Minibinder design against a Physalacriaceae phosphoglycerate mutase

The surface covered here is a mixed patch of strands, helices and loops on phosphoglycerate mutase from the fungal family Physalacriaceae. It presents charged, polar and hydrophobic side chains. The sequence used may be a single domain of the protein.

Target sequence: MIAARIYLVRHGETDANRQEIVQGQLDTYLNKSGIEQAALVSEALQKIPFDEGYSSDLSRASKTAEMILKNHPRVQLCEQSGLRERHLGRLQGQTHAQKRAFGDINSDPTAEKSDAFVKRSLSWWDNSIRHHLETLPDKATPYHILVVSHGGFISTLIKNLAAKKRVVKAVNVDDWRCYNCSVSIIDIRKDGKAELVQYSDISHLGSRKVVESNADTEDK

Starting binder, 65 residues: VLRVKVPAKEFAIGRKVLRAYLKANGIELTPAEQFALLVETFPEYGFSDPEAFERGVRRLLRRRR

This is the structural model for those sequences.
């Protein structure tokens, strides 16, 4: 019995994504392809009876969420800075190659430490999902929750939930690449067990080319 | 669509306060309605003053009738 289904969506493409430029917490905007991707994911999710909508407060994420929620006019958007991408300090605005040449991002005092980023992602999950669901009344149909965030946030959250055995992987995930406007789904059962049932799905984009790299994440 | 910036911890507090208020007053709202009410209440009333929050909730519920 499913208590809730959590839809984790990465924002649409930006020019920085296409140019392999580090964005982090810079407030960049969807490009033309990103708008088209957001329209396609909006269509793919239009029949989901969303109860709640969250996004990062960065424009690329909130705009993607806004486009999805146009089909759900009774669902308001709650923007949260806790859903932001990792702050990448002085590397923000530089190329992926420059980031790789820098080396250990944790040595940059202007950047968010990797353990702080993990802690922020898990704290968001605990406060907005786990604690929240524990206090909701039981109902016959699942709660549906939209969450629009960033590639590094989504992969970091899910990897760490899986490593801590707080989410069981029902799908084989060998490549943690999180594509623009991809949809990942976590099912939470009424007994509290959580299951990753979909990761970085882009079937709604059809044959469109997608940006394969993400300058905001570690190379793997 | 109304967009409201709320830290996750404050939003969790607001949910607890709203749920207690609804239960105490015998008011039934769907989860989506509760979520919408929280998002609509926060900008003017916040969640740090329970009496102000409850006044905001009461005002918004009256408008929905």
């Amino acid at each position: 019995m499913i208590a809730a289904r959590i839809y984790l969506v990465r924002h649409g493409e930006t020019d920085a994504n296409r140019q392999e430029i580090v964005q982090g917490q810079l407030d960049t905007y969807l490009n033309k392809s990103g708008i088209e991707q957001a329209a396609l994911v909006s269509e793919a999710l239009q029949k989901i009876p969303f109860d709640e909508g969250y996004s990062s407060d960065l424009s690329r994420a909130s705009k993607t969420a806004e486009m999805i929620l146009k089909n759900h006019p009774r669902v308001q958007l709650c923007e949260q800075s806790g859903l932001r991408e990792r702050h990448l300090g002085r590397l923000q605005g530089q190329t992926h190659a420059q980031k790789r040449a820098f080396g250990d991002i944790n040595s940059d005092p202007t950047a968010e430490k990797s353990d702080a980023f993990v802690k922020r992602s898990l704290s968001w999950w605990d406060n907005s999902i786990r604690h929240h669901l524990e206090t909701l009344p039981d109902k016959a149909t699942p709660y549906h929750i939209l969450v629009v965030s960033h590639g590094g946030f989504i992969s970091t959250l899910i990897k760490n939930l899986a490593a801590k055995k707080r989410v069981v992987k029902a799908v084989n995930v060998d490549d943690w690449r999180c594509y623009n406007c991809s949809v990942s789904i976590i099912d939470i059962r009424k007994d509290g067990k959580a299951e990753l049932v979909q990761y970085s799905d882009i079937s709604h984009l059809g044959s469109r080319k997608v940006v394969e790299s993400n300058a905001d994440t570690e190379d793997k | 669509v109304l967009r409201v910036k709320v830290p996750a911890k404050e939003f969790a507090i607001g949910r607890k306060v709203l749920r207690a208020y609804l239960k105490a007053n015998g008011i039934e709202l769907t989860p989506a309605e509760q979520f919408a009410l929280l998002v609509e209440t926060f900008p003017e009333y916040g969640f740090s003053d329970p009496e102000a929050f409850e006044r905001g909730v009461r005002r918004l519920l009256r408008r929905r009738r």

All structures and outcomes below are computed predictions, and none has been tested at the bench. Replacements are always in the binder. Each round is made on the working design, meaning the best one so far, and compared with it. At the outset, the model cannot place the binder on the target with confidence.

Round 1. Predicted affinity for F35I: compromised. The replacement swaps an aromatic ring in the binder's second helix for a branched aliphatic side chain. Neither version has a reliable pose, so the comparison is uncertain and no contact explains it. F35 stays.

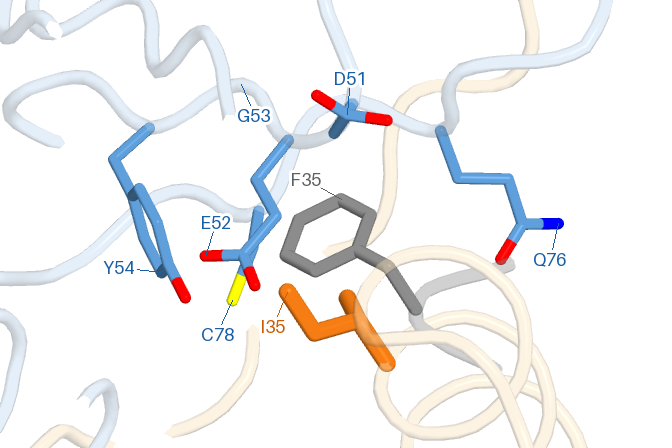
F35I near target D51, E52, G53, Y54, Q76 and C78, with the old side chain in gray, the new one in orange and target residues in blue. Dashes in these pictures mark polar contacts in a single prediction; only those that persist from model to model count as bonds in the text.

Round 2. Following F35N, the binder is predicted to bind the target more weakly. The same position now carries a small polar amide, which offers much less hydrophobic surface. The placement remains uncertain, so the loss cannot be traced to the interface. The starting binder is still the working design.

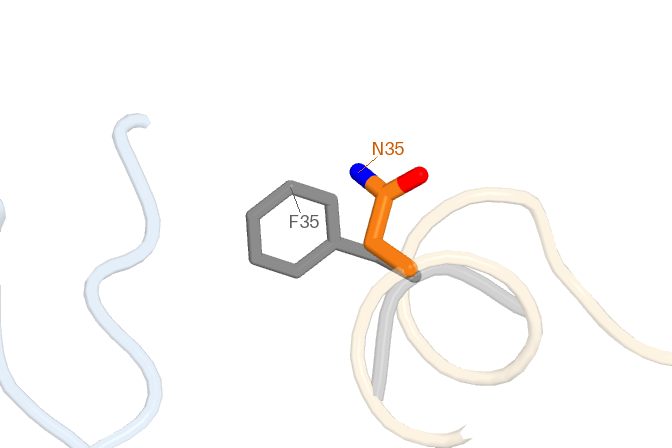
F35N, with the old binder laid onto the new pose and no target residue near enough to draw.

Round 3. At first pass, V4N seems to hurt predicted binding. Position 4 is in the binder's first strand. Valine generally suits strands better than asparagine does, which may matter, but there is again no trustworthy pose to check this against. V4 stays.

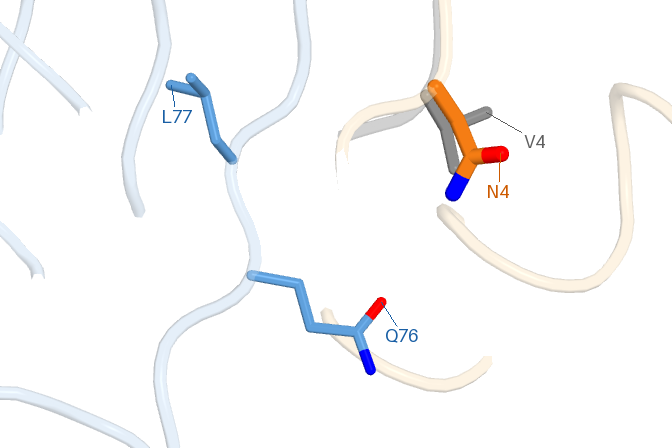
V4N beside target Q76 and L77.

Round 4. Predicted affinity for A32R: improved. With alanine at this position in the second helix, the binder has no dependable placement. With arginine it has one: R32 hydrogen bonds to the backbone of target P49 and F50 and lies against target D51, R74 and V75.

Arginine has the length to reach into a loop and the donors to satisfy exposed backbone carbonyls, and the acidic target D51 complements its charge. It probably serves as an anchor that alanine cannot supply. A32R enters the working design.

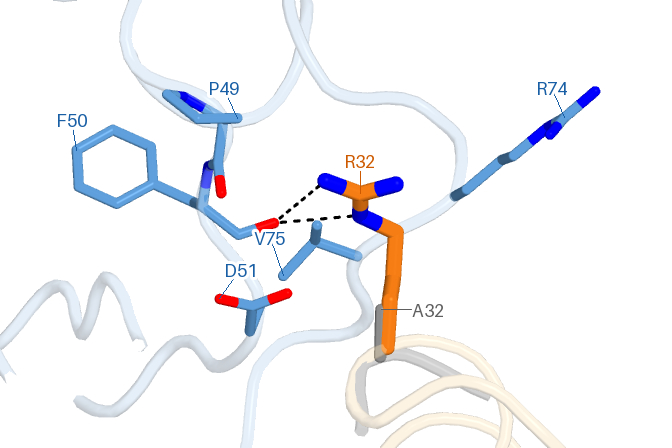
A32R with target P49, F50, D51, R74 and V75.

Round 5. Following V1M/L2V, the binder is predicted to bind more strongly. At the binder's N-terminus, V1 touches only target E66, whereas the longer, flexible M1 also reaches target L69, Q76 and L77. At the start of the first strand, V2 keeps the backbone pairing that L2 makes with target L77, and it has a backbone hydrogen bond to target Q76 where leucine has a packing contact. Binder R3 also gains a salt bridge with target E66.

Methionine plausibly covers the exposed leucines better, while valine favors the extended shape needed for strand pairing. The replacements arrive together, so neither can take the credit alone. Both are carried forward.

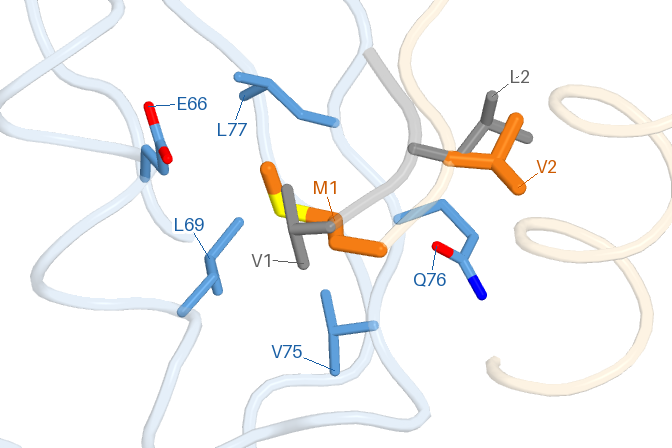
V1M/L2V with target E66, L69, V75, Q76 and L77.

Round 6. At first pass, P7D seems to help predicted binding. Position 7 is in the loop between the binder's first strand and first helix, and both proline and aspartate only graze target Q80. The contacts do not explain the gain. Aspartate often caps the start of a helix, so an effect on the binder's own fold is possible. D7 is kept.

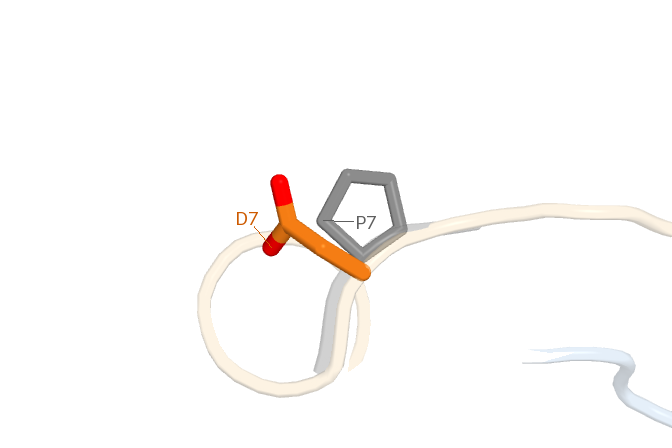
P7D, with no target residue near enough to draw.

Round 7. Predicted affinity for V2E: compromised. E2 still pairs with the backbone of target L77, but it rests against target Q76 without the backbone hydrogen bond that V2 makes. Binder M1 loses its contact with Q76, and binder R3 loses its hydrogen bond to target S62. New hydrogen bonds from binder R15 to the backbone of target N127 and from binder R19 to target H132 do not compensate.

Glutamate is a poorer strand former than valine and adds negative charge near an acidic part of the target. Either could loosen this end of the binder. V2 stays.

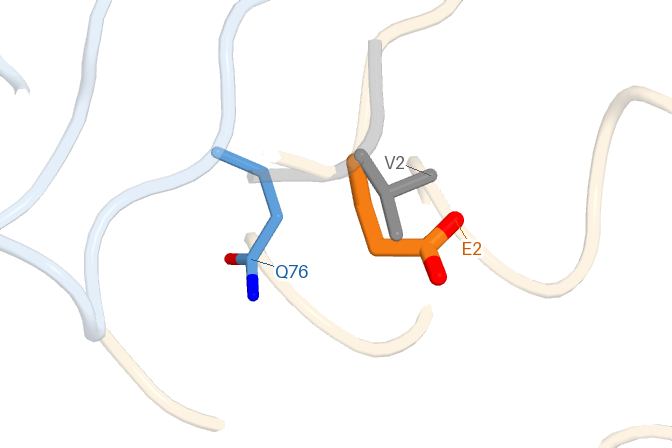
V2E beside target Q76.

Round 8. Following R3W, the binder is predicted to bind more weakly. In the first strand, R3 forms salt bridges with target E66 and E79, hydrogen bonds to target S62 and lies against target L77. Tryptophan retains only the L77 contact. Binder M1 also comes away from target Q76 and L77, and binder V2 loses its backbone hydrogen bond to Q76.

The likely reason is that this acidic site favors a positive charge, for which a large neutral ring is no substitute. R3 stays.

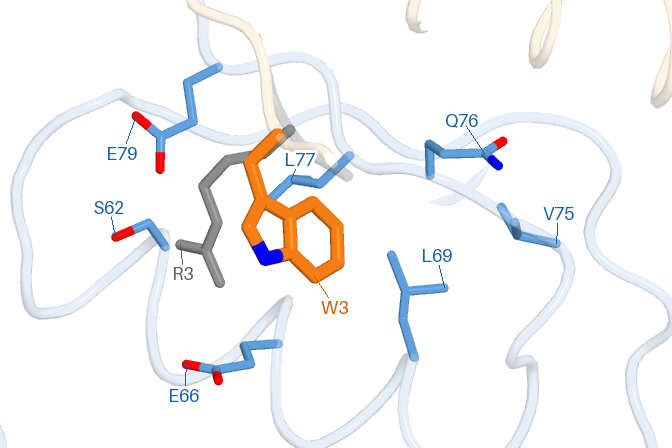
R3W with target S62, E66, L69, V75, Q76, L77 and E79.

Round 9. At first pass, E10V/R58A seems to help predicted binding. Position 10 is in the binder's first helix and position 58 in its third, and neither has a lasting contact with the target before or after. Elsewhere, binder P31 gains contacts with target D51 and K139, while binder F35 loses its contact with target C78.

The second helix may be settling slightly differently, but the contacts give no clear cause and the two replacements are not tested separately. Both join the working design.

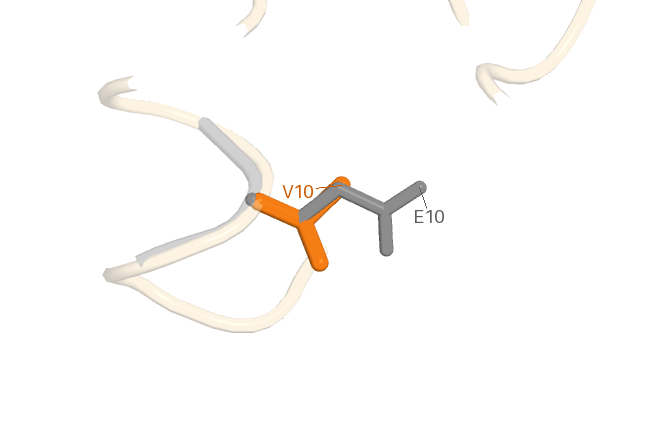
E10V, with no target residue near enough to draw.

Round 10. Predicted affinity for F11L: severely compromised. From the binder's first helix, F11 lies against target Y54 and C78, while leucine reaches only Y54. Binder V4 also loses contact with C78, and binder V2 loses its backbone hydrogen bond to target Q76. Binder V6 picks up C78 and binder R3 adds packing against target E66 and E79, without rescuing the design.

The broad, flat ring appears to fill the space over Y54 and C78 in a way that leucine cannot, so hydrophobicity alone seems insufficient here. F11 stays.

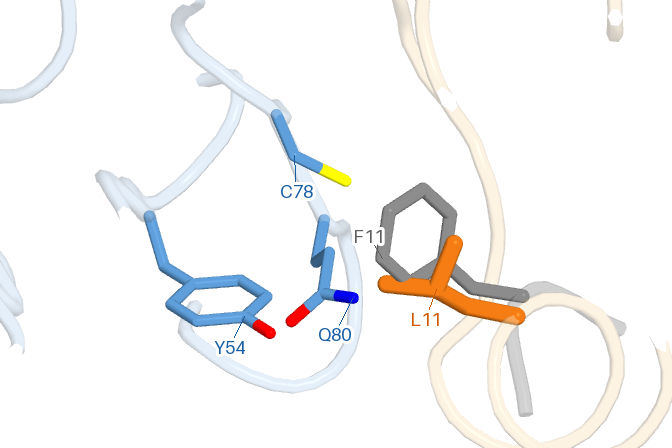
F11L with target Y54, C78 and Q80.

Round 11. Following A8T/V39F, the binder is predicted to bind much more weakly. The pose shifts. In the first helix, A8 only brushes target Q80, W124, N127 and S128, whereas T8 hydrogen bonds to target S81 and the backbone of G82. In the second helix, V39 sits against target Q76, whereas F39 meets target C78.

Binder R3 and V6 gain some packing, but binder V2 loses its backbone hydrogen bond to Q76. Binder K5 loses its salt bridge with target D57, although it also escapes the like charge of target R84. Both new side chains are larger and may push the binder out of its seat, but their effects cannot be separated. Neither is kept.

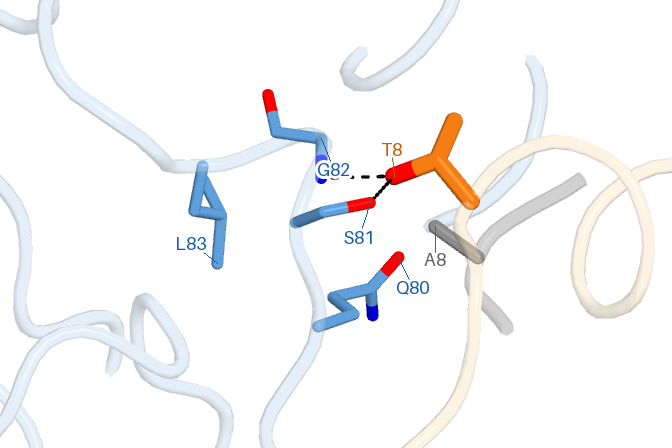
A8T with target Q80, S81, G82 and L83, with the old binder laid onto the new pose.

Round 12. At first pass, P43K seems to help predicted binding greatly. Neither proline nor lysine at this position in the second helix holds a contact with the target. Elsewhere, binder R19 gains a hydrogen bond to the backbone of target H132, and binder P31 loses target K139.

These small changes hardly account for so large a gain. Proline lacks the backbone NH used in helical hydrogen bonding, so removing it may steady the helix that carries binder R32 and F35. K43 is carried forward.

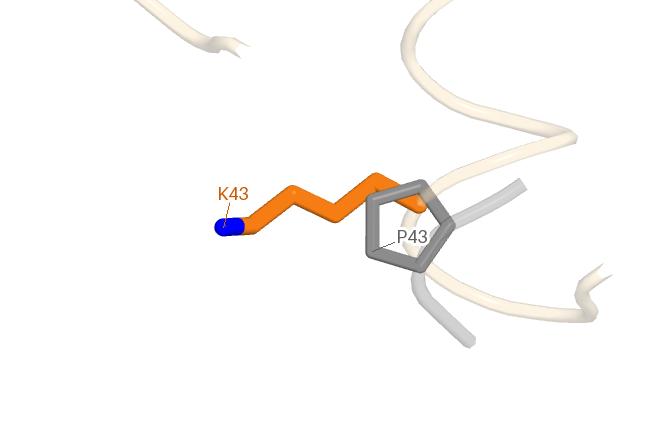
P43K, with no target residue near enough to draw.

Round 13. Predicted affinity for R3N/V4M: severely compromised. N3 hydrogen bonds to target E66 and E79 and still touches target L77, but arginine's salt bridges and its bond to target S62 are gone. V4 pairs with the backbone of target L77 and E79, whereas M4 keeps only the E79 pairing and leans on target C78. Binder M1 loses L77 and binder V2 loses target Q76. New hydrogen bonds from binder R15 to target H132 and from binder R19 to the backbone of target T135 do not make up the difference.

Lost charge and frayed strand pairing probably both contribute, in unknown shares. Neither replacement is kept.

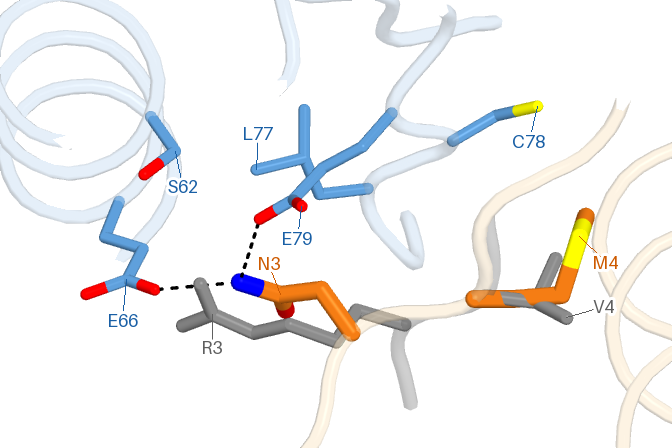
R3N/V4M with target S62, E66, L77, C78 and E79.

Round 14. Following R3Y/K9Q, the binder is predicted to bind more weakly. Y3 lies against target L77 and E79 but makes none of arginine's polar contacts. In the first helix, K9 and Q9 alike only skim target N127. Binder M1 loses target Q76, while binder R15 gains a hydrogen bond to target H132.

K9Q cannot be cleared of blame, but the result matches the other neutral residues tried at position 3, each of which gives up the salt bridges. The working design is unchanged.

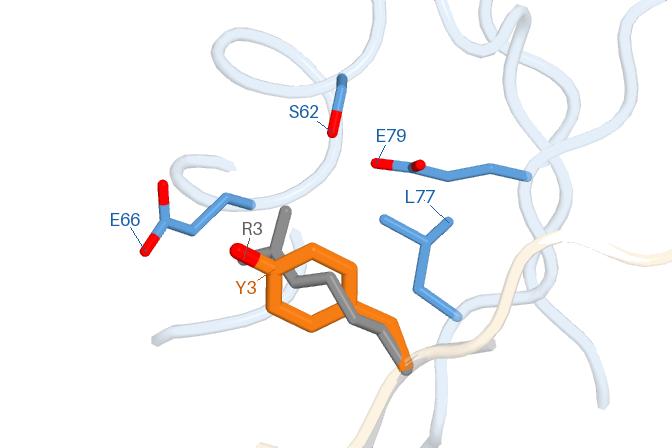
R3Y with target S62, E66, L77 and E79.

Round 15. At first pass, E40L seems roughly neutral for predicted binding. E40, in the second helix, hydrogen bonds to target Q76, while leucine makes no lasting contact. Binder P31 regains target K139, and binder R32 loses its packing against target D51.

The hydrogen bond from E40 appears dispensable, perhaps because water can satisfy these polar groups about as well. With no clear gain, E40 stays.

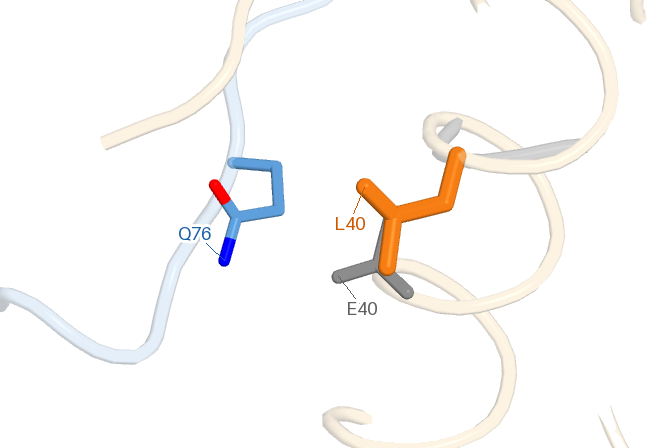
E40L beside target Q76.

Round 16. Predicted affinity for V4Y/V39Q: severely compromised. In the working design, V4 pairs with the backbone of target L77 and E79, and V39 rests against target Q76. With a bulky ring in the strand and a longer polar side chain in the second helix, the model can no longer place the binder reliably.

Compact valines may be what lets these elements sit close to the target, which fits the earlier replacements at both positions. This round cannot show which change matters more, and both are dropped.

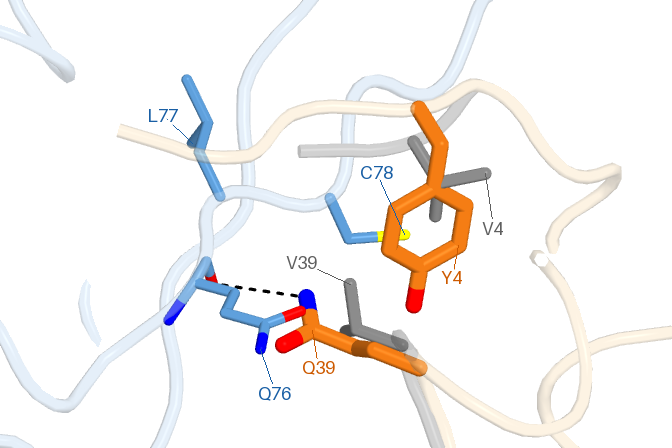
V4Y/V39Q with target Q76, L77 and C78.

Round 17. Following F35L, the binder is predicted to bind much more weakly. F35 spreads from the second helix across target E52, G53, Y54 and Q76. With leucine there, the binder has no dependable pose.

Target G53 has no side chain, which probably leaves a shallow, flat spot suited to an aromatic ring. Isoleucine and asparagine also lack that ring, though their results are less certain. F35 stays.

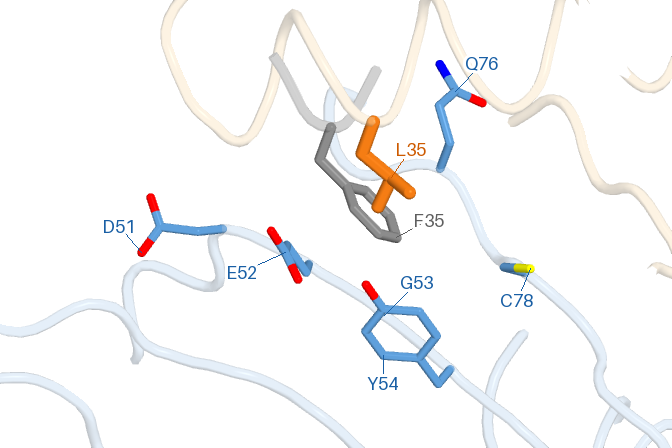
F35L with target D51, E52, G53, Y54, Q76 and C78.

The best design overall is the one from round 12, which carries V1M/L2V/P7D/E10V/A32R/P43K/R58A. It has a confidently modelled interface and is predicted to bind far better than the starting binder.

Final binder: MVRVKVDAKVFAIGRKVLRAYLKANGIELTPREQFALLVETFKEYGFSDPEAFERGVARLLRRRR

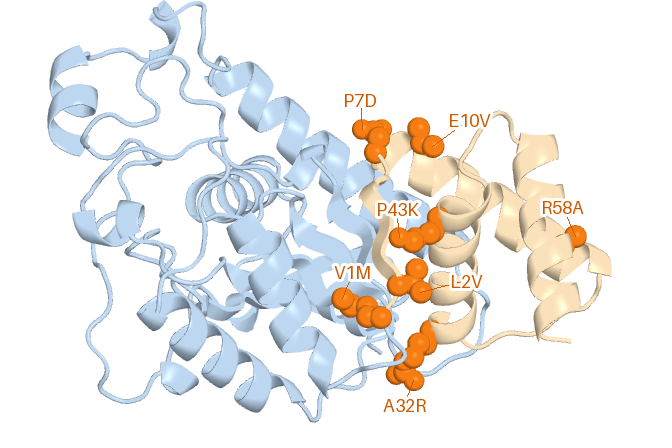
The whole final complex, with the target in pale blue, the binder in pale orange and the side chains that differ from the start as orange spheres.

For this target, the predictions favor a binder strand that pairs with the backbone of target L77 and E79, with valines at binder positions 2 and 4. Arginine is preferred at position 3, facing target S62, E66 and E79, and methionine at position 1 fits over target L69 and L77. From the helices, the predictions favor phenylalanine at position 11 over target Y54 and C78, phenylalanine at 35 over target E52 to Y54, and arginine at 32 reaching the target loop from P49 to D51.

In the final model, binder K5 also pairs with target D57, binder R15 with target E52 and Y54, and binder R19 with target H132 and T135, though none of these positions is tested by replacement. Position 40 tolerates leucine. Away from the interface, D7 and especially K43 are favored over proline.

The predictions argue against a neutral residue at position 3, glutamate at 2, and leucine in place of either interface phenylalanine. Larger side chains at 4, 8 and 39 also look risky, although that evidence comes from paired replacements. New hydrogen bonds at the rim do not appear to repay a disturbed strand pairing or lost salt bridges.